# Side-chain swaps in a minibinder against a deacylase

The target is Cys-tRNA(Pro)/Cys-tRNA(Cys) deacylase from Bacilli.

Target sequence: MANQVEEYLTEKGIPFTVHELPVEQADGTAVLAEEPVDHDKIFKTLVMKGNKTGVVIAVVPLDARLDYKKAAKATGNRKIGLPPMEFVLEHTGYEHGANTPIGIRLNHPDYLLVFDESIQDYDKVIVSSGELGKAVELAASDLVELLHPEIENLLK

Starting binder: MSELERRLRSIREDVEDAIDEGAVDPGVTIEELIYAEAPFFPPAALRALEEELRRRRRRRRRRR

The predicted pose of the binder on its target:
């Protein structure tokens, strides 16, 4: 069954691939299951709270380190931070780890959405679908055109 | 170092950065920070990281 994000991309005629991540556990140890997806293309979606603007959605490469001062400046805030899960769920409807810029923009067009400028260097990117363990892969240019984010330097 | 270990270390560093920079609202737990930084990771891997971060923070408090 397709979720809201998959249905929206289909409606817009945007090509995308769904990735489902198998979960495996080794006996007595924590083991991350290997994914068939290129992790270098994964962007994480951080739901943050700015002292002047409220909800701020930042999209950055998975392994990149966010510069919180740059993010505050880019969004017109003096301070920006990570709120509790209860705040994220209340304001986006998504659990941690399932935040999707596509679903958030669709449901909350007034939230500030900022992508790190490095997204312009990617042909395709992978973002959460809004459902734990599922991601969508699509052209970076399609994602930017669909969501109209601010694009700023957000990384350390 | 394996790719898994590298990625888990990256998540740990992100969580520690947020804490050290004061970019964490009151009452936010280590688990919540990990999940904010680590989409698409299985819970078992993240739980082990949570335990490691709790141990590191206890050691830092005793030394400070």
């Amino acid at each position: 069954m397709a979720n809201q994000v998959e249905e929206y991309l289909t409606e817009k005629g945007i090509p995308f691939t769904v990735h489902e991540l198998p979960v495996e556990q080794a006996d007595g140890t924590a083991v991350l299951a290997e994914e068939p997806v290129d992790h270098d293309k994964i962007f994480k979606t951080l739901v943050m709270k700015g002292n002047k603007t409220g909800v701020v959605i930042a999209v950055v490469p998975l392994d990149a380190r966010l510069d919180y001062k740059k993010a505050a400046k880019a969004t017109g805030n003096r301070k920006i931070g990570l709120p509790p899960m209860e705040f994220v769920l209340e304001h986006t409807g998504y659990e941690h780890g399932a935040n999707t810029p596509i679903g958030i923009r669709l449901n909350h067009p007034d939230y500030l959405l900022v992508f790190d400028e490095s997204i312009q260097d990617y042909d395709k990117v992978i973002v959460s679908s809004g459902e734990l363990g599922k991601a969508v892969e699509l052209a970076a240019s399609d994602l930017v055109e669909l969501l109209h984010p601010e694009i700023e330097n957000l990384l350390k | 170092m394996s790719e898994l270990e590298r990625r888990l270390r990256s998540i740990r560093e992100d969580v520690e950065d947020a804490i050290d920079e004061g970019a964490v609202d009151p009452g936010v737990t280590i688990e919540e920070l990990i999940y904010a930084e680590a989409p698409f990771f299985p819970p078992a891997a993240l739980r082990a990281l949570e335990e490691e971060l709790r141990r590191r923070r206890r050691r830092r408090r005793r030394r400070r």

Nothing here is measured: all structures and outcomes are computed predictions.

## Asp17Glu and Ala48Lys

Problem: Do the binder swaps Asp17Glu and Ala48Lys give the target a stronger predicted partner than the starting design?

Solution: No, a weaker one, so the starting design stays. In the binder's first helix, Glu17 keeps aspartate's salt bridges to target Arg65 and Lys156, while position 48 makes no lasting contact. Elsewhere, a salt bridge to target Lys49 and a hydrogen bond to target Tyr68 disappear, which may explain the decline.

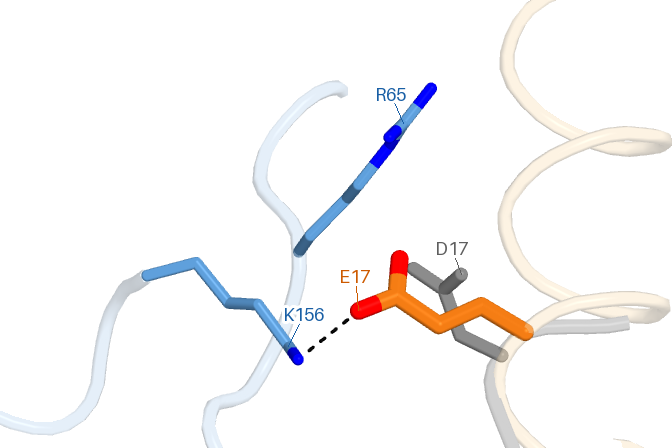
Asp17Glu beside target Arg65 and Lys156, with the old side chain gray, the new one orange and target residues blue. Here and below, any dashes link polar atoms that lie close in one sampled model; the text goes by what most predictions agree on, which may be fewer bonds.

## Asp17Pro, Val24Ile, Leu33Lys and Ala44Glu

Problem: How would these swaps change the binder's engagement with the target?

Solution: They greatly weaken predicted engagement and are dropped. The candidate cannot be placed reliably, so its contacts are unknown. Proline cannot form Asp17's salt bridges and may distort the first helix, while Lys33 puts a charge where leucine rests against target Leu82.

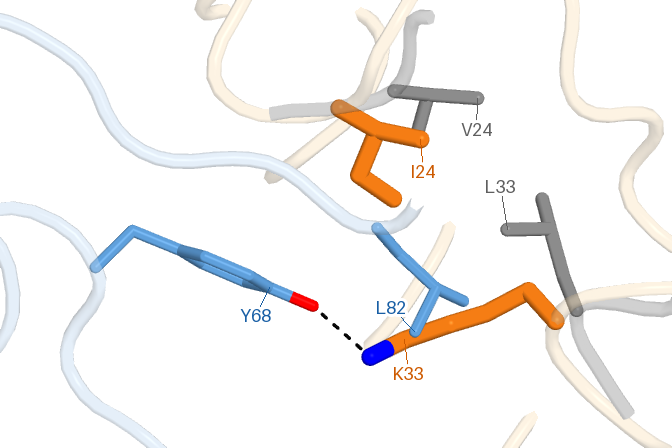
Leu33Lys and Val24Ile with target Tyr68 and Leu82.

## Leu4Asp and Glu32Leu

Problem: Is this pair's effect on predicted affinity enhancing, neutral or detrimental?

Solution: Strongly detrimental, and neither swap is kept. No dependable bound arrangement emerges. In the binder's second helix, Glu32 lies against target Pro84, Met85 and His96 and hydrogen-bonds to the Met85 backbone. A leucine side chain cannot make that bond, though Asp4 might also destabilize the first helix.

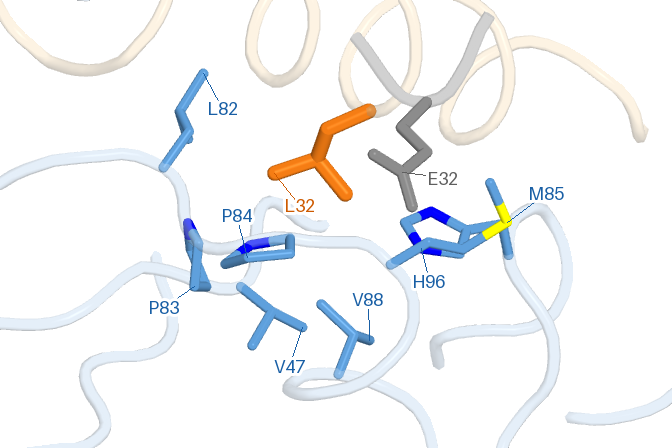
Glu32Leu among target Pro84, Met85 and His96.

## Arg7Ile, Asp14Gln, Pro42Phe and Ala45Val

Problem: Weaker or stronger: the binder with these swaps?

Solution: Neither; predicted binding is about equal, so the best design so far stands. Binder Gln14 trades a salt bridge with target Lys44 for hydrogen bonds to that lysine and nearby backbone. Binder Ile7 loses arginine's hydrogen bond to target His39 but reaches Leu62, and binder Phe42 settles against the target loop around Val23. Gains and losses may cancel.

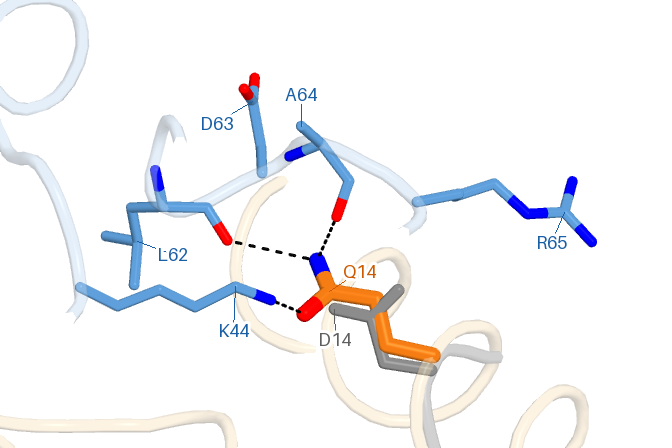
Asp14Gln with target Lys44, Leu62, Ala64 and Arg65.

## Leu4His and Phe40Ala

Problem: Any binding penalty from Leu4His with Phe40Ala?

Solution: Yes, a predicted penalty, and the candidate is set aside. Phe40, on a binder loop, fills a largely nonpolar pocket formed by target Leu21, Ile42, Ser128 and Ala135. Alanine reaches only Leu21. Lost hydrophobic packing is the likely cause, since binder His4 merely grazes the target.

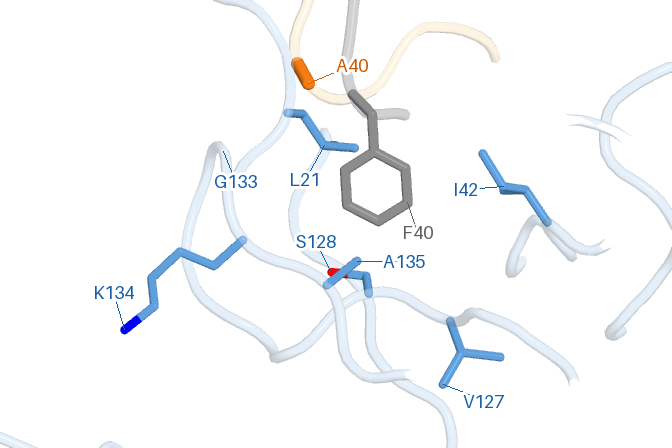
Phe40Ala with target Leu21, Ile42, Ser128 and Ala135.

## Ser10His, Asp17Glu, Ala18Trp and Ala45Leu

Problem: Could you check whether this candidate is a stronger partner than the best design so far?

Solution: It is predicted to be a weaker one and is discarded. Binder His10 hydrogen-bonds to the backbone of target Asp63. Binder Trp18 extends alanine's contact with target Tyr68, adding a hydrogen bond there and reaching Leu82, while binder Glu37 loses its own bond to that tyrosine. These contacts do not clearly explain the decline.

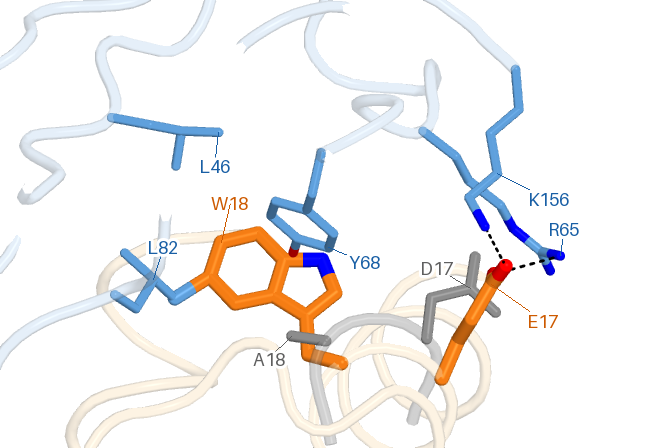
Ala18Trp and Asp17Glu with target Arg65, Tyr68, Leu82 and Lys156.

## Glu37Asp and Ala45Asn

Problem: How would Glu37Asp and Ala45Asn alter engagement with the target?

Solution: They leave predicted engagement about unchanged and are not adopted. In the binder's second helix, the shorter Asp37 keeps the salt bridge to target Lys44 but gives up the hydrogen bond to Tyr68, suggesting that this bond is dispensable. Binder Asn45 only brushes the target.

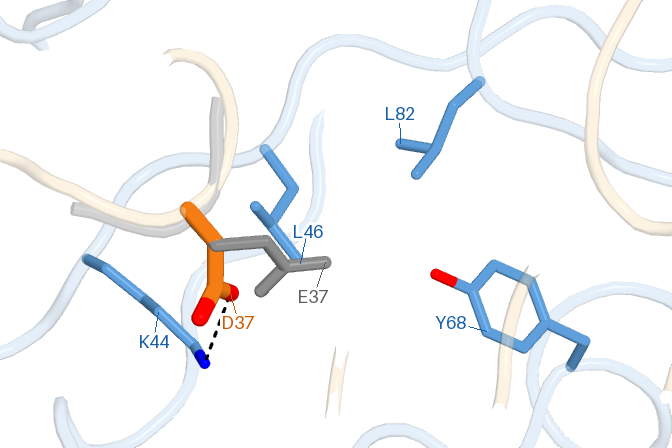
Glu37Asp near target Lys44, Leu46 and Tyr68.

## Leu4Tyr, Asp14Glu, Val28Phe and Phe40Arg

Problem: Classify this set's effect on predicted affinity: enhancing, neutral or detrimental?

Solution: Severely detrimental, so the set is dropped. With no trustworthy placement, only the old contacts offer clues. Binder Arg40 would bring charge into the nonpolar pocket, and binder Phe28 may be too bulky where valine meets target Pro83 and Pro84.

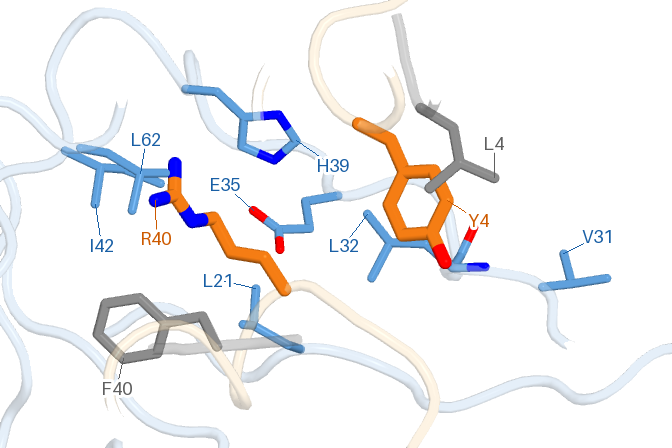
Phe40Arg and Leu4Tyr, laid onto the earlier design's pose, near target Leu21, His39, Ile42 and Leu62.

## Arg7Thr and Gly22Ser

Problem: Is the binder weaker or stronger with Arg7Thr and Gly22Ser?

Solution: Neither, by prediction, so the starting design remains the best design so far. Like arginine, binder Thr7 hydrogen-bonds to target His39, and it also touches Leu62. Binder position 22 has little contact either way. Position 7 apparently does not need a positive charge.

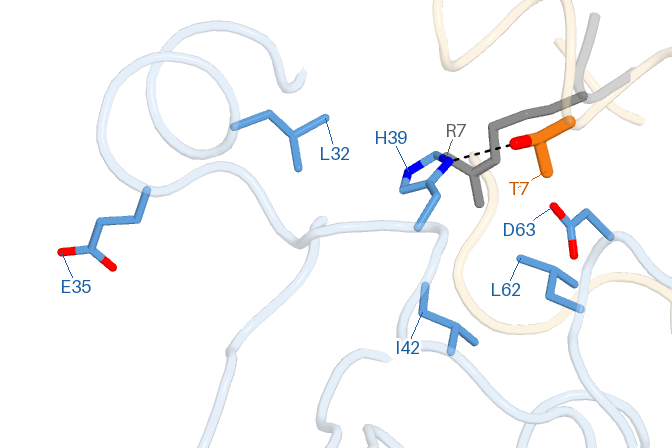
Arg7Thr beside target His39, Leu62 and Asp63.

## Arg6Pro and Phe40His

Problem: Do Arg6Pro and Phe40His carry a binding penalty?

Solution: Yes, a penalty is predicted, and both are left behind. Binder His40 still meets target Leu21 and Ile42 and hydrogen-bonds to Ser128, but loses Ala135. Its more polar ring may suit the pocket poorly. Alternatively, Pro6 may disturb the binder's first helix, where Arg7 loses its hydrogen bond to target His39.

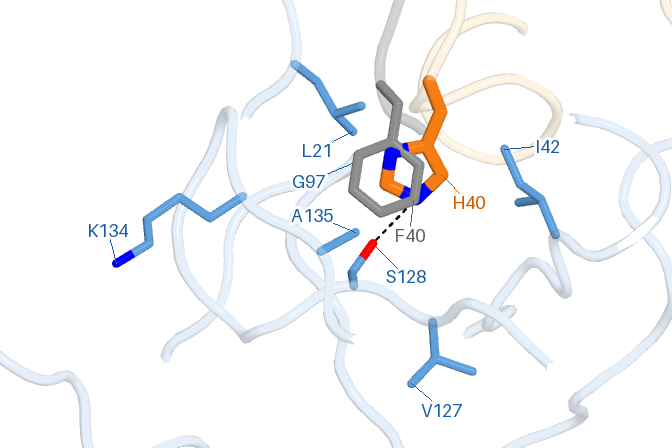
Phe40His with target Leu21, Ile42, Ser128 and Ala135.

## Glu37His and Phe40Leu

Problem: Does this pair give the target a stronger partner than the best design so far?

Solution: Yes, a stronger predicted partner, and both swaps carry forward. Binder Leu40 keeps contact with target Leu21, Ile42 and Ala135 and exchanges Ser128 for Gly133, so the pocket retains a sizable hydrophobic occupant. Binder His37 replaces glutamate's salt bridge and hydrogen bond with packing against target Lys44 and Leu46. Either swap could supply the gain.

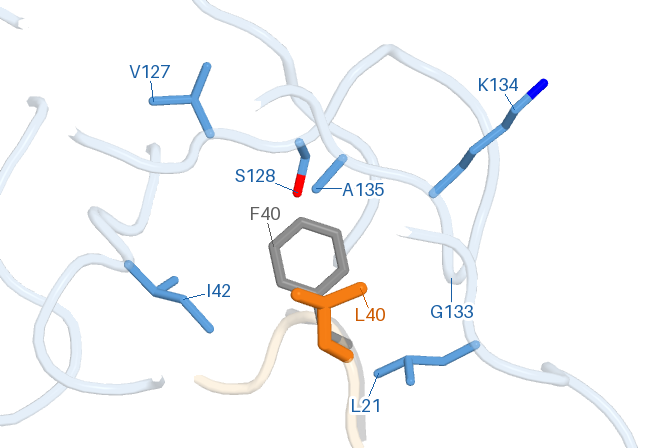
Phe40Leu with target Leu21, Ile42, Gly133 and Ala135.

## Glu32Asp and His37Tyr

Problem: What would Glu32Asp and His37Tyr do to the binder's engagement?

Solution: They sharply weaken predicted engagement and are rejected. Binder Asp32 keeps glutamate's neighbours but loses the hydrogen bond to the target's Met85 backbone, probably because it is too short. Binder Tyr37 adds contact with target Leu82 and a hydrogen bond to Tyr68, yet its bulk could also strain the fit.

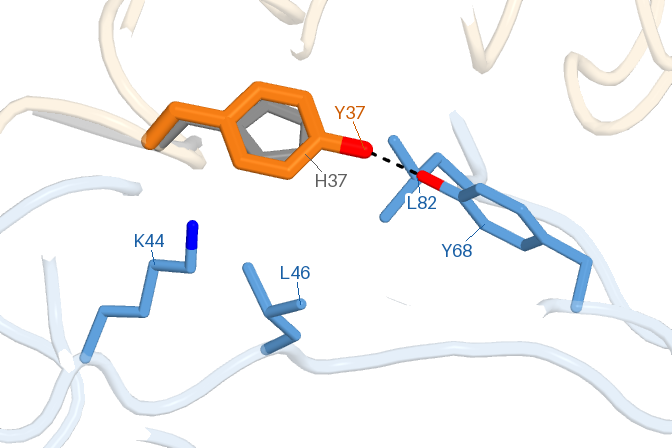
His37Tyr among target Lys44, Leu46, Tyr68 and Leu82.

## Val28Thr and Ala36Glu

Problem: For predicted affinity, are these swaps enhancing, neutral or detrimental?

Solution: Enhancing, and both join the best design so far. Binder Thr28, similar in shape to valine, stays against target Pro83 and Pro84 while adding a hydrogen bond to the Leu82 backbone. Binder Glu36 keeps alanine's contact with target His96, reaches Leu46, and hydrogen-bonds to Asn99 and the Val47 backbone. Satisfying these polar groups plausibly helps.

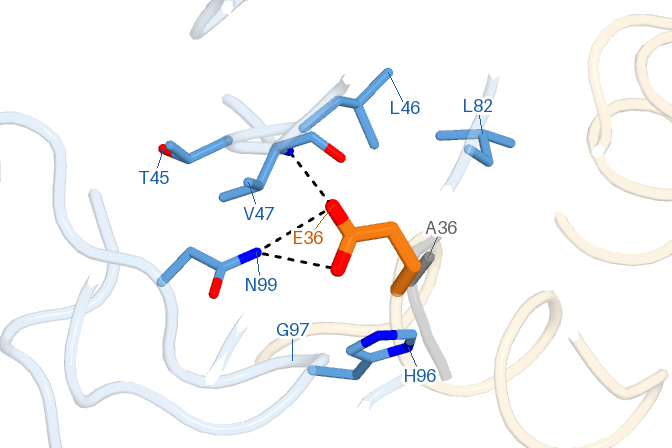
Ala36Glu with target Leu46, Val47, His96 and Asn99.

## Ser10Arg and Glu32Gln

Problem: Weaker or stronger: the candidate with Ser10Arg and Glu32Gln?

Solution: Stronger in the prediction, so both are kept. Binder Gln32 has glutamate's length and retains the bond to the target's Met85 backbone. Its amide can also donate a hydrogen bond, consistent with a new one to the target's Pro83 backbone. Binder Arg10 leans on target Asp63, which serine hardly reaches, and may share the credit.

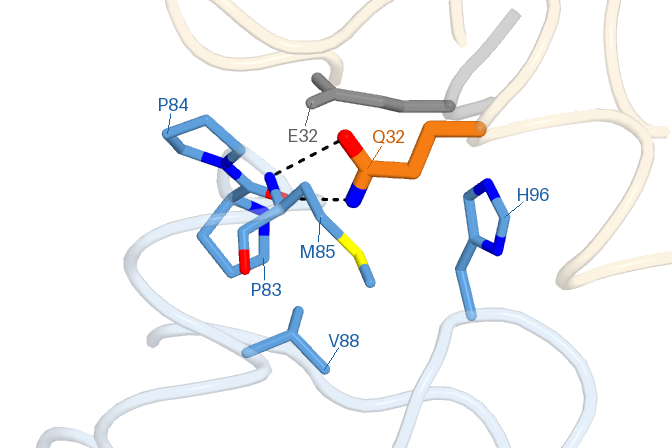
Glu32Gln with target Pro83, Pro84, Met85 and His96.

## Asp25Ser and Ala44Gly

Problem: Any cost to binding from Asp25Ser and Ala44Gly?

Solution: Yes, a large predicted cost, and neither is retained. Binder Ser25 preserves the backbone hydrogen bond with target Leu82 but no longer packs against Gly81 or Leu82. Flexible Gly44 may loosen the binder's third helix. Farther away, binder Glu13 loses a salt bridge to target Arg65, so the damage may be distributed.

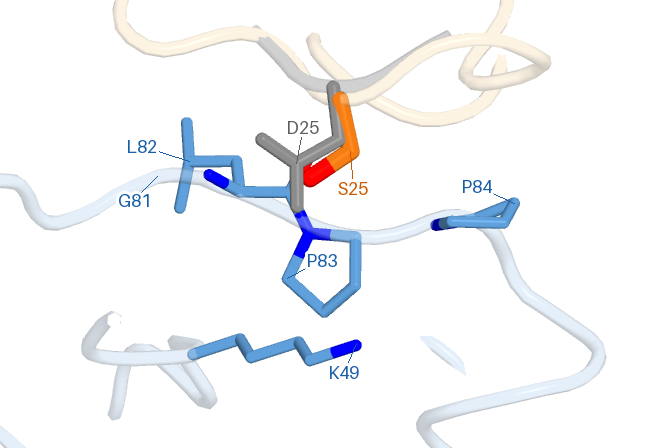
Asp25Ser beside target Gly81, Leu82 and Pro83.

## Arg7Leu, Asp25Met, Phe41Leu and Arg64Gln

Problem: Can you tell whether these swaps make a stronger partner than the best design so far?

Solution: Yes, a stronger one is predicted, and all are kept. Binder Met25 holds aspartate's contacts and extends to target Lys49, as suits a long, flexible side chain. Binder Leu7 gives up salt bridges to target Asp40 and Asp63 but rests on His39, Leu62 and Asp63. Binder Leu41 keeps target His39 and loses Leu62, while binder Gln64 has no steady contact. Improved packing may explain the gain.

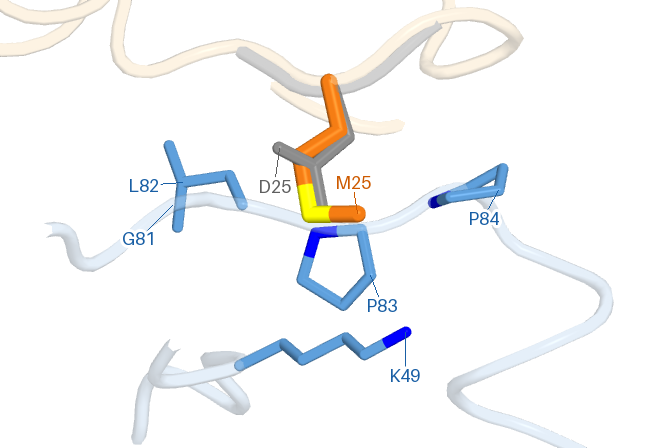
Asp25Met with target Lys49, Gly81, Leu82 and Pro83.

## The resulting design

The last candidate is the overall best, with far better predicted binding than the start. It carries Arg7Leu, Ser10Arg, Asp25Met, Val28Thr, Glu32Gln, Ala36Glu, Glu37His, Phe40Leu, Phe41Leu and Arg64Gln.

Final binder: MSELERLLRRIREDVEDAIDEGAVMPGTTIEQLIYEHAPLLPPAALRALEEELRRRRRRRRRRQ

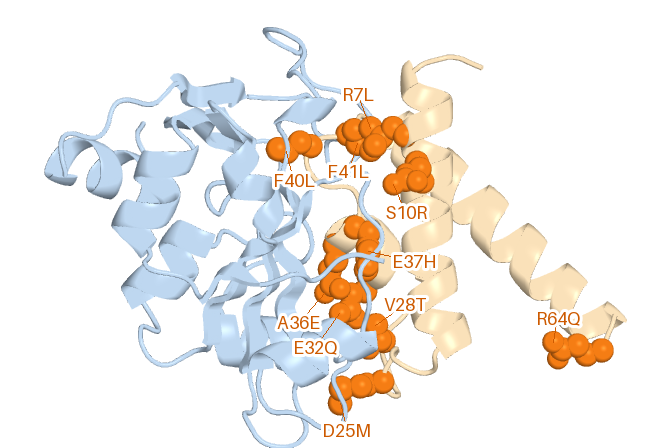
The final complex, with the target pale blue, the binder pale orange and side chains that differ from the start as orange spheres.

## What this target wants from a binder

No swap is tested alone, so preferences at single positions are inferences. The predictions favor a sizable hydrophobic residue, such as leucine, at binder position 40, facing target Leu21, Ile42 and Ala135. Along the target stretch from Gly81 to Met85, they favor packing from binder Met25 and Leu33, plus hydrogen bonds to the target backbone from binder Thr28 and Gln32. Binder Glu36 and His37 lie against target His96 and Leu46, respectively.

The favored design also keeps binder Glu13, Asp14, Asp17 and Glu21, an acidic face pairing with target Lys44, Arg65 and Lys156. Binder position 7 tolerates varied side chains.

The predictions disfavor candidates with alanine, histidine or arginine at binder position 40, leucine or aspartate at 32, serine at 25, tyrosine at 37, glutamate at 17, or proline in the first helix. Added contacts alone do not ensure better predicted binding.